# Designing a Minibinder Against RelE: Worked Mutants

The target is RelE, the toxin of a bacterial toxin-antitoxin pair. The site poses a mixed chemical problem: a greasy helical patch with small glycine gaps, ringed by basic and acidic side chains. A binder must fill the patch and still satisfy the charges. Every structure and every outcome here comes from computer modelling; nothing has been tested at the bench.

Target, RelE: MYEAIFYDDPETGREPVREYLKGLGDRISGYIYGILLHIESNGQLPGFPLASHVEGAIWELRFHKQGIYPRILYATVVGARLILLEGFTKTTRETPDKHKKAAKNRLAEFLKRSENQKSLAKESKRHGKSKKKK

Binder, the 68-residue starting design: DLEAAFDSALRFLDGLNGPSVVAREAKKFLRRLYDEYRNSGGKDEDDDDLDDIKAFIAMIEKIAASRQ

Folding the sequences together gives this model.
């Protein structure tokens, strides 16, 4: 069983992914929350085409609903947890560098917290290694 | 009936209670969908909105079954 966790800014308490989803409206956000609930209950990490490797330990969840292409950047952390780092609506073919940078900075901050040191799961790293030819 | 399906889905999400933020948000979404449907006087019965509600409930019921 997995748990999806919203990254929370340590200074403001804001949760960027939660705010992003709220901005999509009830239909699209409800659809995404249903899929997240399925990931939590499934007991397995999400795989292609729902999930794809982006860079380093950063992965993305890929959604499509009503002509909209939401993306959620995440990493897998120990204790069967997915930390949701950045949300955006894809308008280009590639993930913009600003979103990758935000996700990497947030993951780095999360891992520096004393309770989260060394919490990056090998499943996050292993997915990257298994896709080195991609 | 649709009301019974809503109640069943909400009870299942309550059973997942604990610290899951995703389950709480899914429950809020489901409640708002139901309130919206009731406020429309059932007009969504002939609309794609009703089909979306049923599909969401069916997804929750499938998740409940897969946890066996």
């Amino acid at each position: 069983m997995y748990e999806a966790i919203f990254y929370d800014d340590p200074e403001t308490g804001r949760e960027p992914v939660r705010e992003y989803l709220k901005g999509l409206g009830d239909r699209i956000s409800g659809y995404i929350y249903g899929i997240l609930l399925h990931i939590e209950s499934n007991g397995q990490l999400p795989g292609f085409p729902l999930a794809s490797h982006v860079e380093g330990a950063i992965w993305e969840l890929r959604f499509h609903k009503q002509g909209i292409y939401p993306r959620i950047l995440y990493a897998t952390v120990v204790g069967a947890r997915l930390i949701l780092l950045e949300g955006f609506t894809k308008t280009t073919r590639e993930t913009p560098d600003k979103h990758k940078k935000a996700a990497k900075n947030r993951l780095a901050e999360f891992l520096k917290r004393s309770e989260n040191q060394k919490s990056l799961a090998k499943e996050s790293k292993r997915h990257g290694k298994s896709k080195k030819k991609k | 009936d649709l009301e019974a399906a809503f109640d069943s889905a909400l009870r299942f999400l309550d059973g997942l209670n604990g610290p899951s933020v995703v389950a709480r948000e899914a429950k809020k979404f489901l409640r708002r969908l139901y309130d919206e449907y009731r406020n429309s006087g059932g007009k969504d019965e002939d609309d794609d909105d009703l089909d979306d509600i049923k599909a969401f409930i069916a997804m929750i019921e499938k998740i409940a079954a897969s946890r066996q």

On the target, Tyr33, Gly34, Leu36 and Leu37 form the core of the patch, with Phe6 beside it. Arg18, Arg27, Asp26 and Glu40 supply the charge. The binder covers this surface mainly with its helices 2 and 3.

## 1. A26V

Binder Ala26 sits on helix 2, facing the patch. What does a valine do there?

Prediction: the mutant ranks far higher than the starting design and becomes the running best. Ala26 only grazes target Tyr33, whereas Val26 packs against Tyr33 and Leu37. The larger nonpolar side chain probably fills space that alanine leaves empty, and this outweighs a lost salt bridge from binder Asp52 to target Arg27.

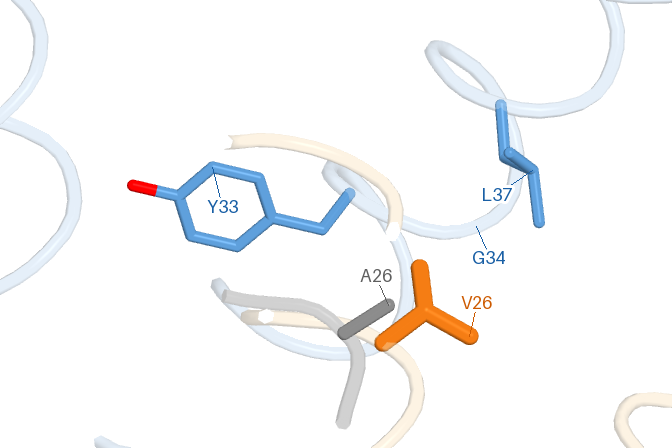
A26V, with the old side chain in gray, the new one in orange, and target Tyr33, Gly34 and Leu37 in blue. Dashes in these pictures mark polar contacts in a single prediction; the text goes by what most predictions agree on, which may be fewer bonds.

## 2. E25Y, R32K

Two charged residues on binder helix 2 change together. Can an aromatic replace Glu25 while lysine replaces Arg32?

Prediction: the mutant scores far below the running best, which stands. Glu25 forms a salt bridge with target Arg18 and packs on Tyr33; Tyr25 packs on both but has no charge to pair with Arg18. Lys32 keeps the salt bridge to Asp26 but loses Arg32's packing. The two edits cannot be separated here.

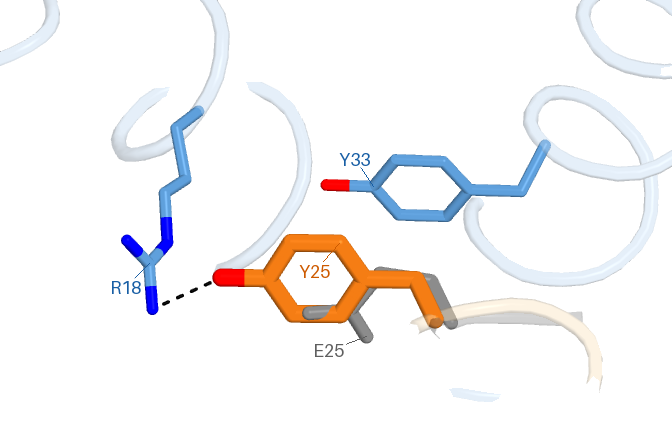
E25Y beside target Arg18 and Tyr33.

## 3. V26K

Position 26 on helix 2 changes again, this time to lysine. How does a long, charged chain fare?

Prediction: it comes out far behind, and Val26 stays. Val26 packs on target Tyr33 and Leu37, but the model cannot settle on a position for Lys26. The likely cost is the loss of that nonpolar packing.

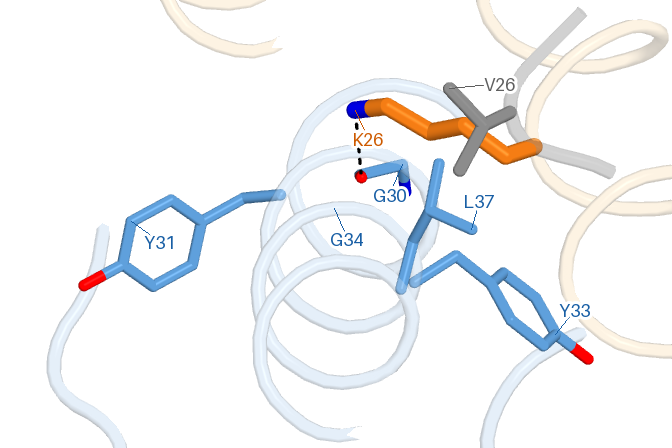
V26K near target Gly30, Tyr31, Tyr33, Gly34 and Leu37.

## 4. I63L

Ile63 lies on binder helix 3. Does it matter if the same number of carbons is arranged as leucine?

Prediction: this mutant ranks lower, so Ile63 is kept. Isoleucine packs on target Leu37 and His38; leucine holds Leu37 but trades His38 for Ser41. Losing the His38 contact may be what hurts, since size and greasiness hardly change.

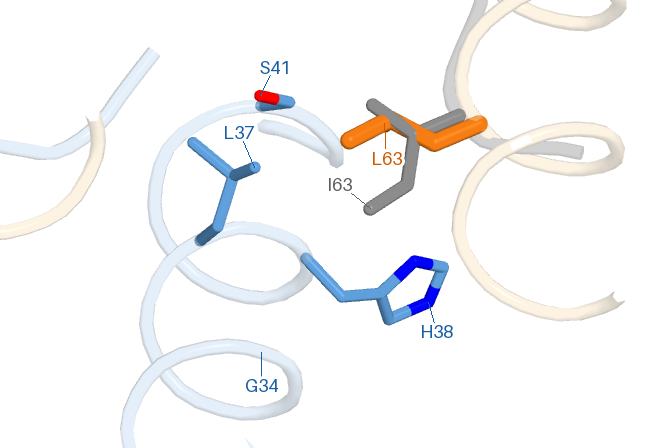
I63L with target Gly34, Leu37, His38 and Ser41.

## 5. R32Y, F56L

One edit falls on helix 2 and one on helix 3. What happens when Arg32 becomes tyrosine and Phe56 becomes leucine?

Prediction: predicted binding is weaker, and the running best is unchanged. Tyr32 still packs on target Asp26 but gives up Arg32's salt bridge. Phe56 packs on Tyr31 and Gly34, while Leu56 makes only slight contact with Gly34. Either loss could contribute, and this mutant doesn't say which dominates.

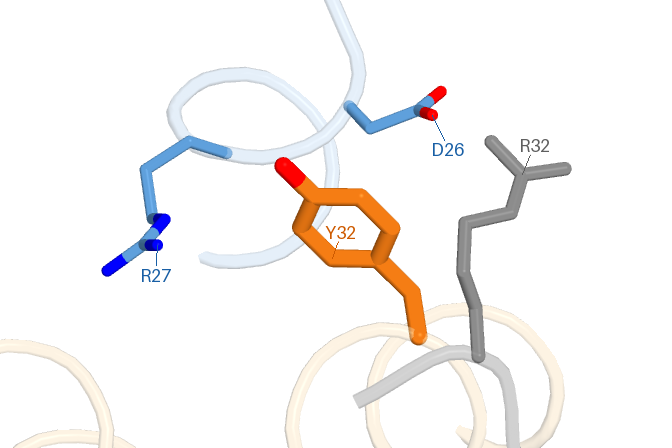
R32Y with target Asp26 and Arg27.

## 6. V21I, F56V

Here Val21 on helix 2 gains a carbon, and Phe56 on helix 3 shrinks to valine. Where does the pair land?

Prediction: far below the running best, so neither edit is carried forward. Ile21 keeps Val21's packing on target Phe6 and Arg18. Val56, by contrast, has no lasting contact with the target where Phe56 packs on Tyr31 and Gly34. The contacts point towards position 56, but the pair alone can't prove it.

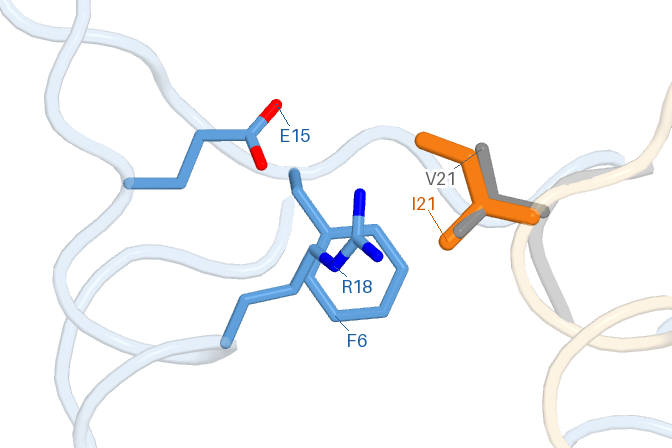
V21I with target Phe6, Glu15 and Arg18.

## 7. E25K

Glu25 on helix 2 has its charge reversed, with no other edit. How much does this matter?

Prediction: the mutant ranks about level with the running best, which is retained. The salt bridge to target Arg18 is replaced by two positive charges close together, and binder Val22 loses its packing on Phe6. Lys25 does still pack on Tyr33. Those contacts don't explain why the reversal costs so little.

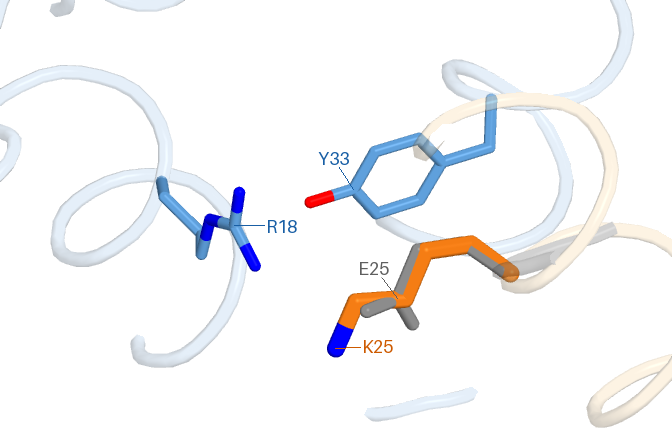
E25K beside target Arg18 and Tyr33.

## 8. F56V

What does the valine edit at position 56 of helix 3 do on its own?

Prediction: it scores far below the running best, and Phe56 stays. The packing on target Tyr31 and Gly34 disappears, and Val56 finds no stable replacement. A new salt bridge between binder Asp52 and target Arg27 does not make up for it. Valine is probably too small to fill the space of the aromatic ring.

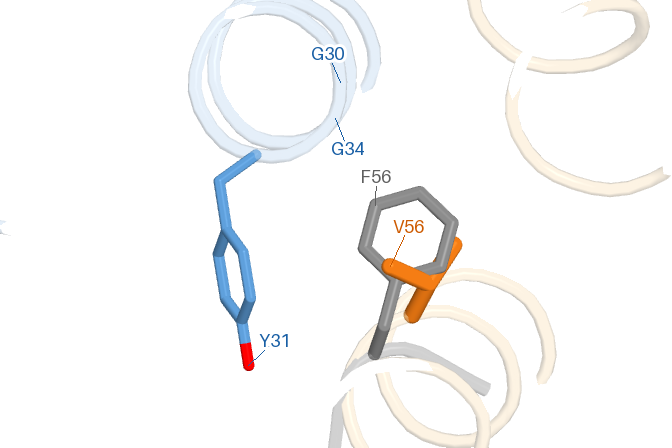
F56V with target Gly30, Tyr31 and Gly34.

## 9. L13I, V26A

Leu13 on helix 1 becomes isoleucine, while position 26 returns to alanine. What is the combined effect?

Prediction: the mutant comes out far behind, and both edits are dropped. Residue 13 barely meets target Leu37 in either form. Ala26 only grazes Tyr33 and Leu37, where Val26 packs on both. Lost packing at 26 is the likelier cause, in keeping with the first mutant, though L13I is never tested alone.

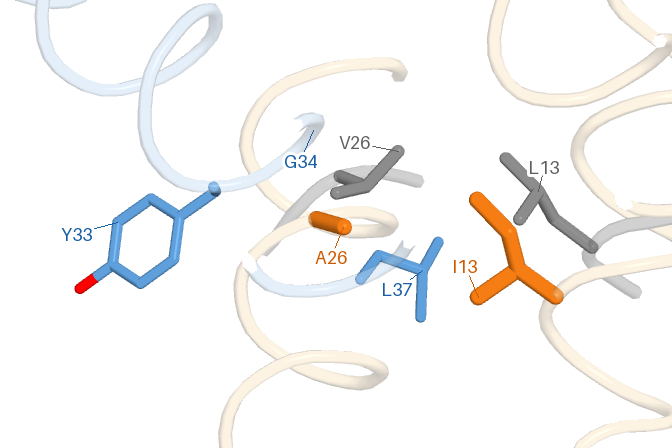
V26A and L13I with target Tyr33, Gly34 and Leu37.

## 10. E25V, F56V

Glu25 on helix 2 and Phe56 on helix 3 both become valine. Does a greasier position 25 help?

Prediction: predicted binding is far weaker, and the running best holds. Neither valine is placed with confidence, so the Glu25 contacts with target Arg18 and Tyr33 and the Phe56 contacts with Tyr31 and Gly34 all go. F56V alone already ranks far lower, so the share due to E25V stays unknown.

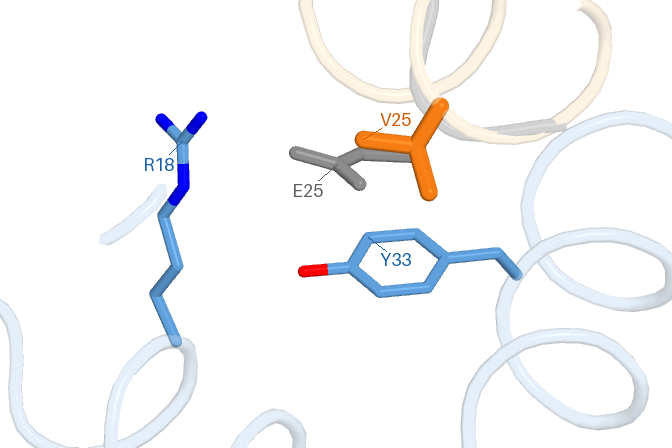
E25V beside target Arg18 and Tyr33.

## 11. F29Y, I63T

Phe29 on helix 2 gains a hydroxyl, and Ile63 on helix 3 becomes the smaller, polar threonine. How does the pair rank?

Prediction: higher than the running best, so both edits are carried forward. Tyr29 keeps Phe29's packing on target Asp26, Arg27 and Gly30. Thr63 still packs on Leu37 and now hydrogen-bonds to His38. A polar partner for His38 may help, but the two edits are not separated.

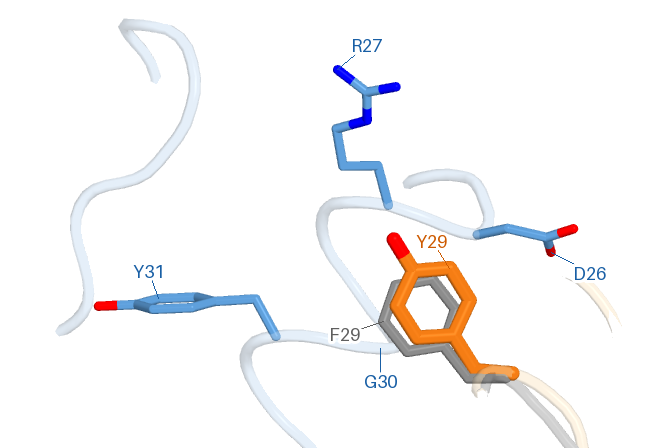
F29Y with target Asp26, Arg27, Gly30 and Tyr31.

## 12. A23G, T63Y

Ala23 on helix 2 loses its side chain, and the new Thr63 on helix 3 becomes tyrosine. What follows?

Prediction: the mutant ranks far lower, and Ala23 and Thr63 remain. Ala23's slight contact with target Leu37 vanishes. Tyr63 packs on Leu37 and Ser41 but loses the hydrogen bond to His38. Glycine also tends to loosen helices, so either edit could be responsible.

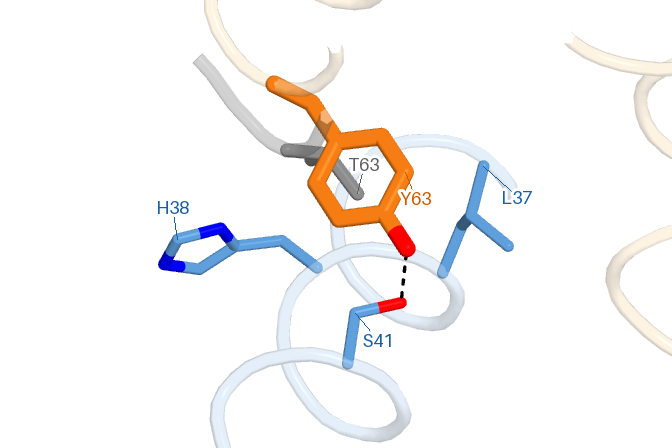
T63Y with target Leu37, His38 and Ser41.

## 13. M59L, S66A

Both edits lie on helix 3: Met59 becomes leucine and Ser66 becomes alanine. Is the trade useful?

Prediction: the mutant comes out ahead and becomes the new running best, with both edits kept. Leu59 holds target Gly34 and Ile35, giving up Tyr31 for His38. Residue 66 only brushes His38, Ser41 and Asn42 before and after. Binder Arg67 gains a hydrogen bond to Ser41. The compact leucine may simply fit better, but the gain belongs to the pair.

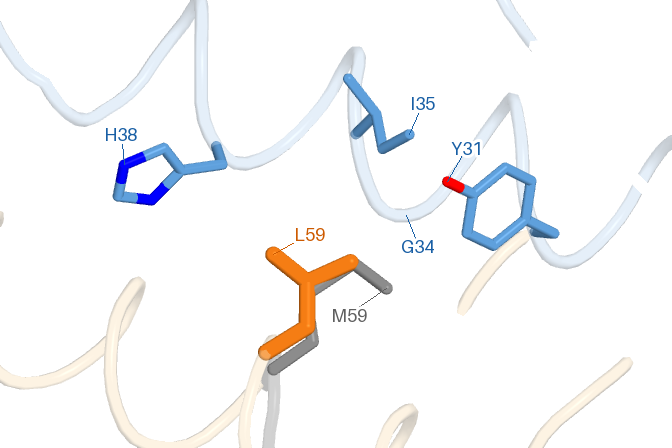
M59L with target Tyr31, Gly34, Ile35 and His38.

## 14. V26E, F56M

Val26 on helix 2 becomes acidic, and Phe56 on helix 3 becomes a flexible methionine. Can the interface absorb both?

Prediction: it ranks about the same, so the running best stays. Glu26 packs on target Tyr33 and Gly34 and hydrogen-bonds to the backbone of Gly34, which may offset the lost Leu37 contact. Met56 keeps Gly30 but loses Tyr31 and Gly34.

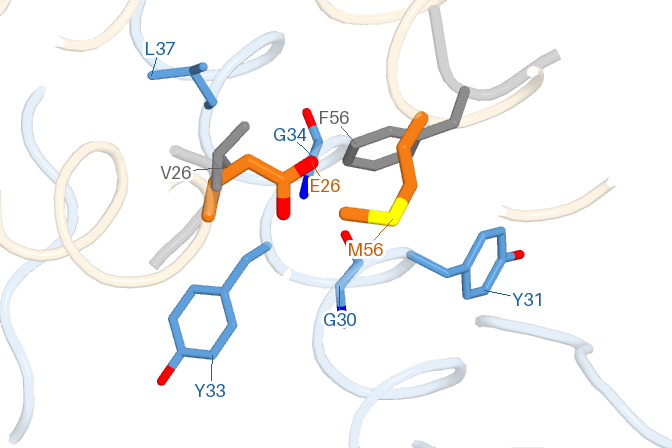
V26E and F56M with target Gly30, Tyr31, Tyr33, Gly34 and Leu37.

## 15. V22I, F56I

Two positions, Val22 on helix 2 and Phe56 on helix 3, become isoleucine. Does the branched chain suit them?

Prediction: there is no clear change in rank, and neither edit is adopted. Ile22 swaps target Phe6 for Ala4 while keeping Tyr33, Leu36, Leu37 and Glu40. Ile56 retains only Gly30 of Phe56's contacts. Similar nonpolar character at 22 probably preserves most of the packing there.

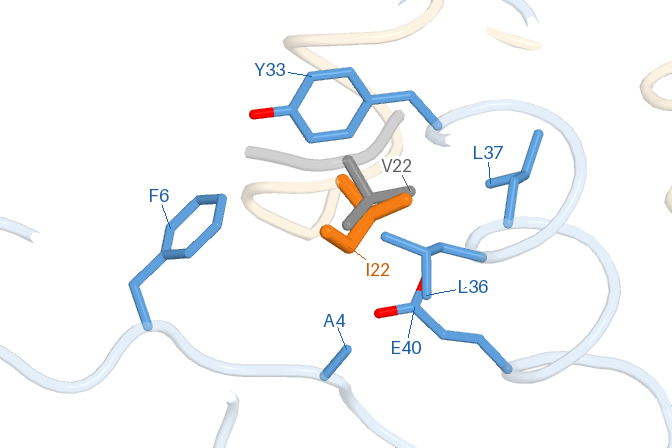
V22I with target Ala4, Phe6, Tyr33, Leu36, Leu37 and Glu40.

## 16. P19D, V21I

Pro19 lies in the loop before helix 2, and Val21 near that helix's start. What do aspartate and isoleucine do there?

Prediction: the mutant scores level with the running best, which remains in place. Residue 19 has no steady target contact in either form, and Ile21 packs on target Phe6 and Arg18 just as Val21 does. Unchanged contacts fit an unchanged rank.

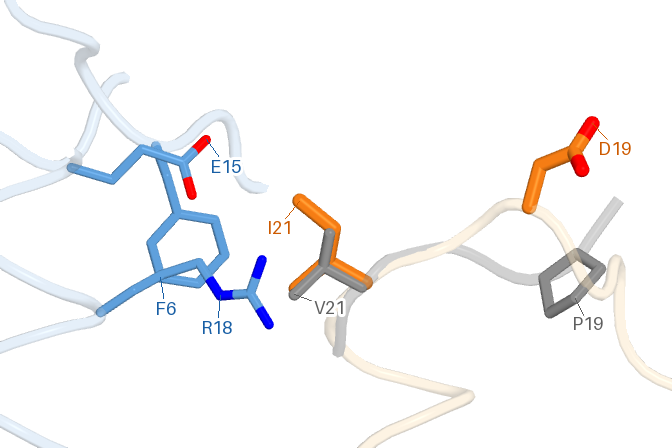
V21I and P19D with target Phe6, Glu15 and Arg18.

## The final design

The overall best is the mutant carrying A26V, F29Y, M59L, I63T and S66A. It ranks far higher than the starting design in the prediction.

Final binder: DLEAAFDSALRFLDGLNGPSVVAREVKKYLRRLYDEYRNSGGKDEDDDDLDDIKAFIALIEKTAAARQ

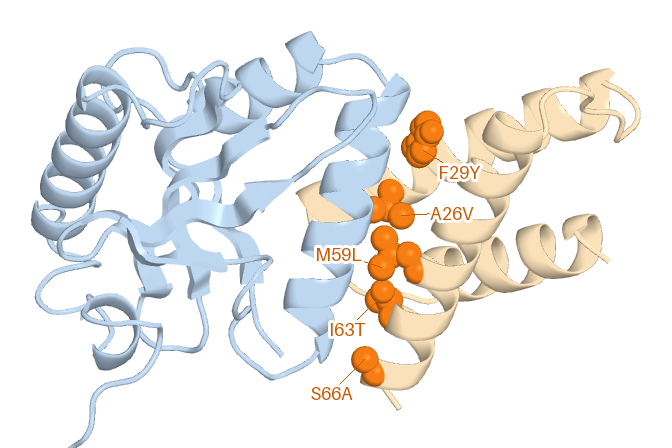
The whole final complex, with the target in pale blue, the binder in pale orange, and the side chains that differ from the start as orange spheres.

## What this target wants from a binder

The predictions favor a nonpolar side chain at binder position 26, packed on target Tyr33 and Leu37. Valine is clearly preferred to alanine and lysine; glutamate holds level only alongside another edit. Position 56 favors phenylalanine against Gly30, Tyr31 and Gly34. Valine is the change to avoid, while methionine and isoleucine are tolerated in pairs.

At 63, the favored side chain touches both Leu37 and His38. Threonine does this with a hydrogen bond, whereas leucine and tyrosine lose His38 and rank lower, the latter alongside A23G. Leucine at 59 and tyrosine at 29 belong to improved pairs, so their separate value is uncertain.

Nonpolar residues at 21 and 22 suit Phe6 and its neighbors, and valine or isoleucine appears to serve. Arg32 pairs with Asp26, and its replacements rank lower, though only in combinations. Acidic Asp49 and Asp52 suit the basic Arg27 and Lys65, but neither is tested by an edit. Glu25 matches Arg18, yet its charge seems dispensable in the prediction. The broader lesson is to fill the greasy patch first, then match the polar rim.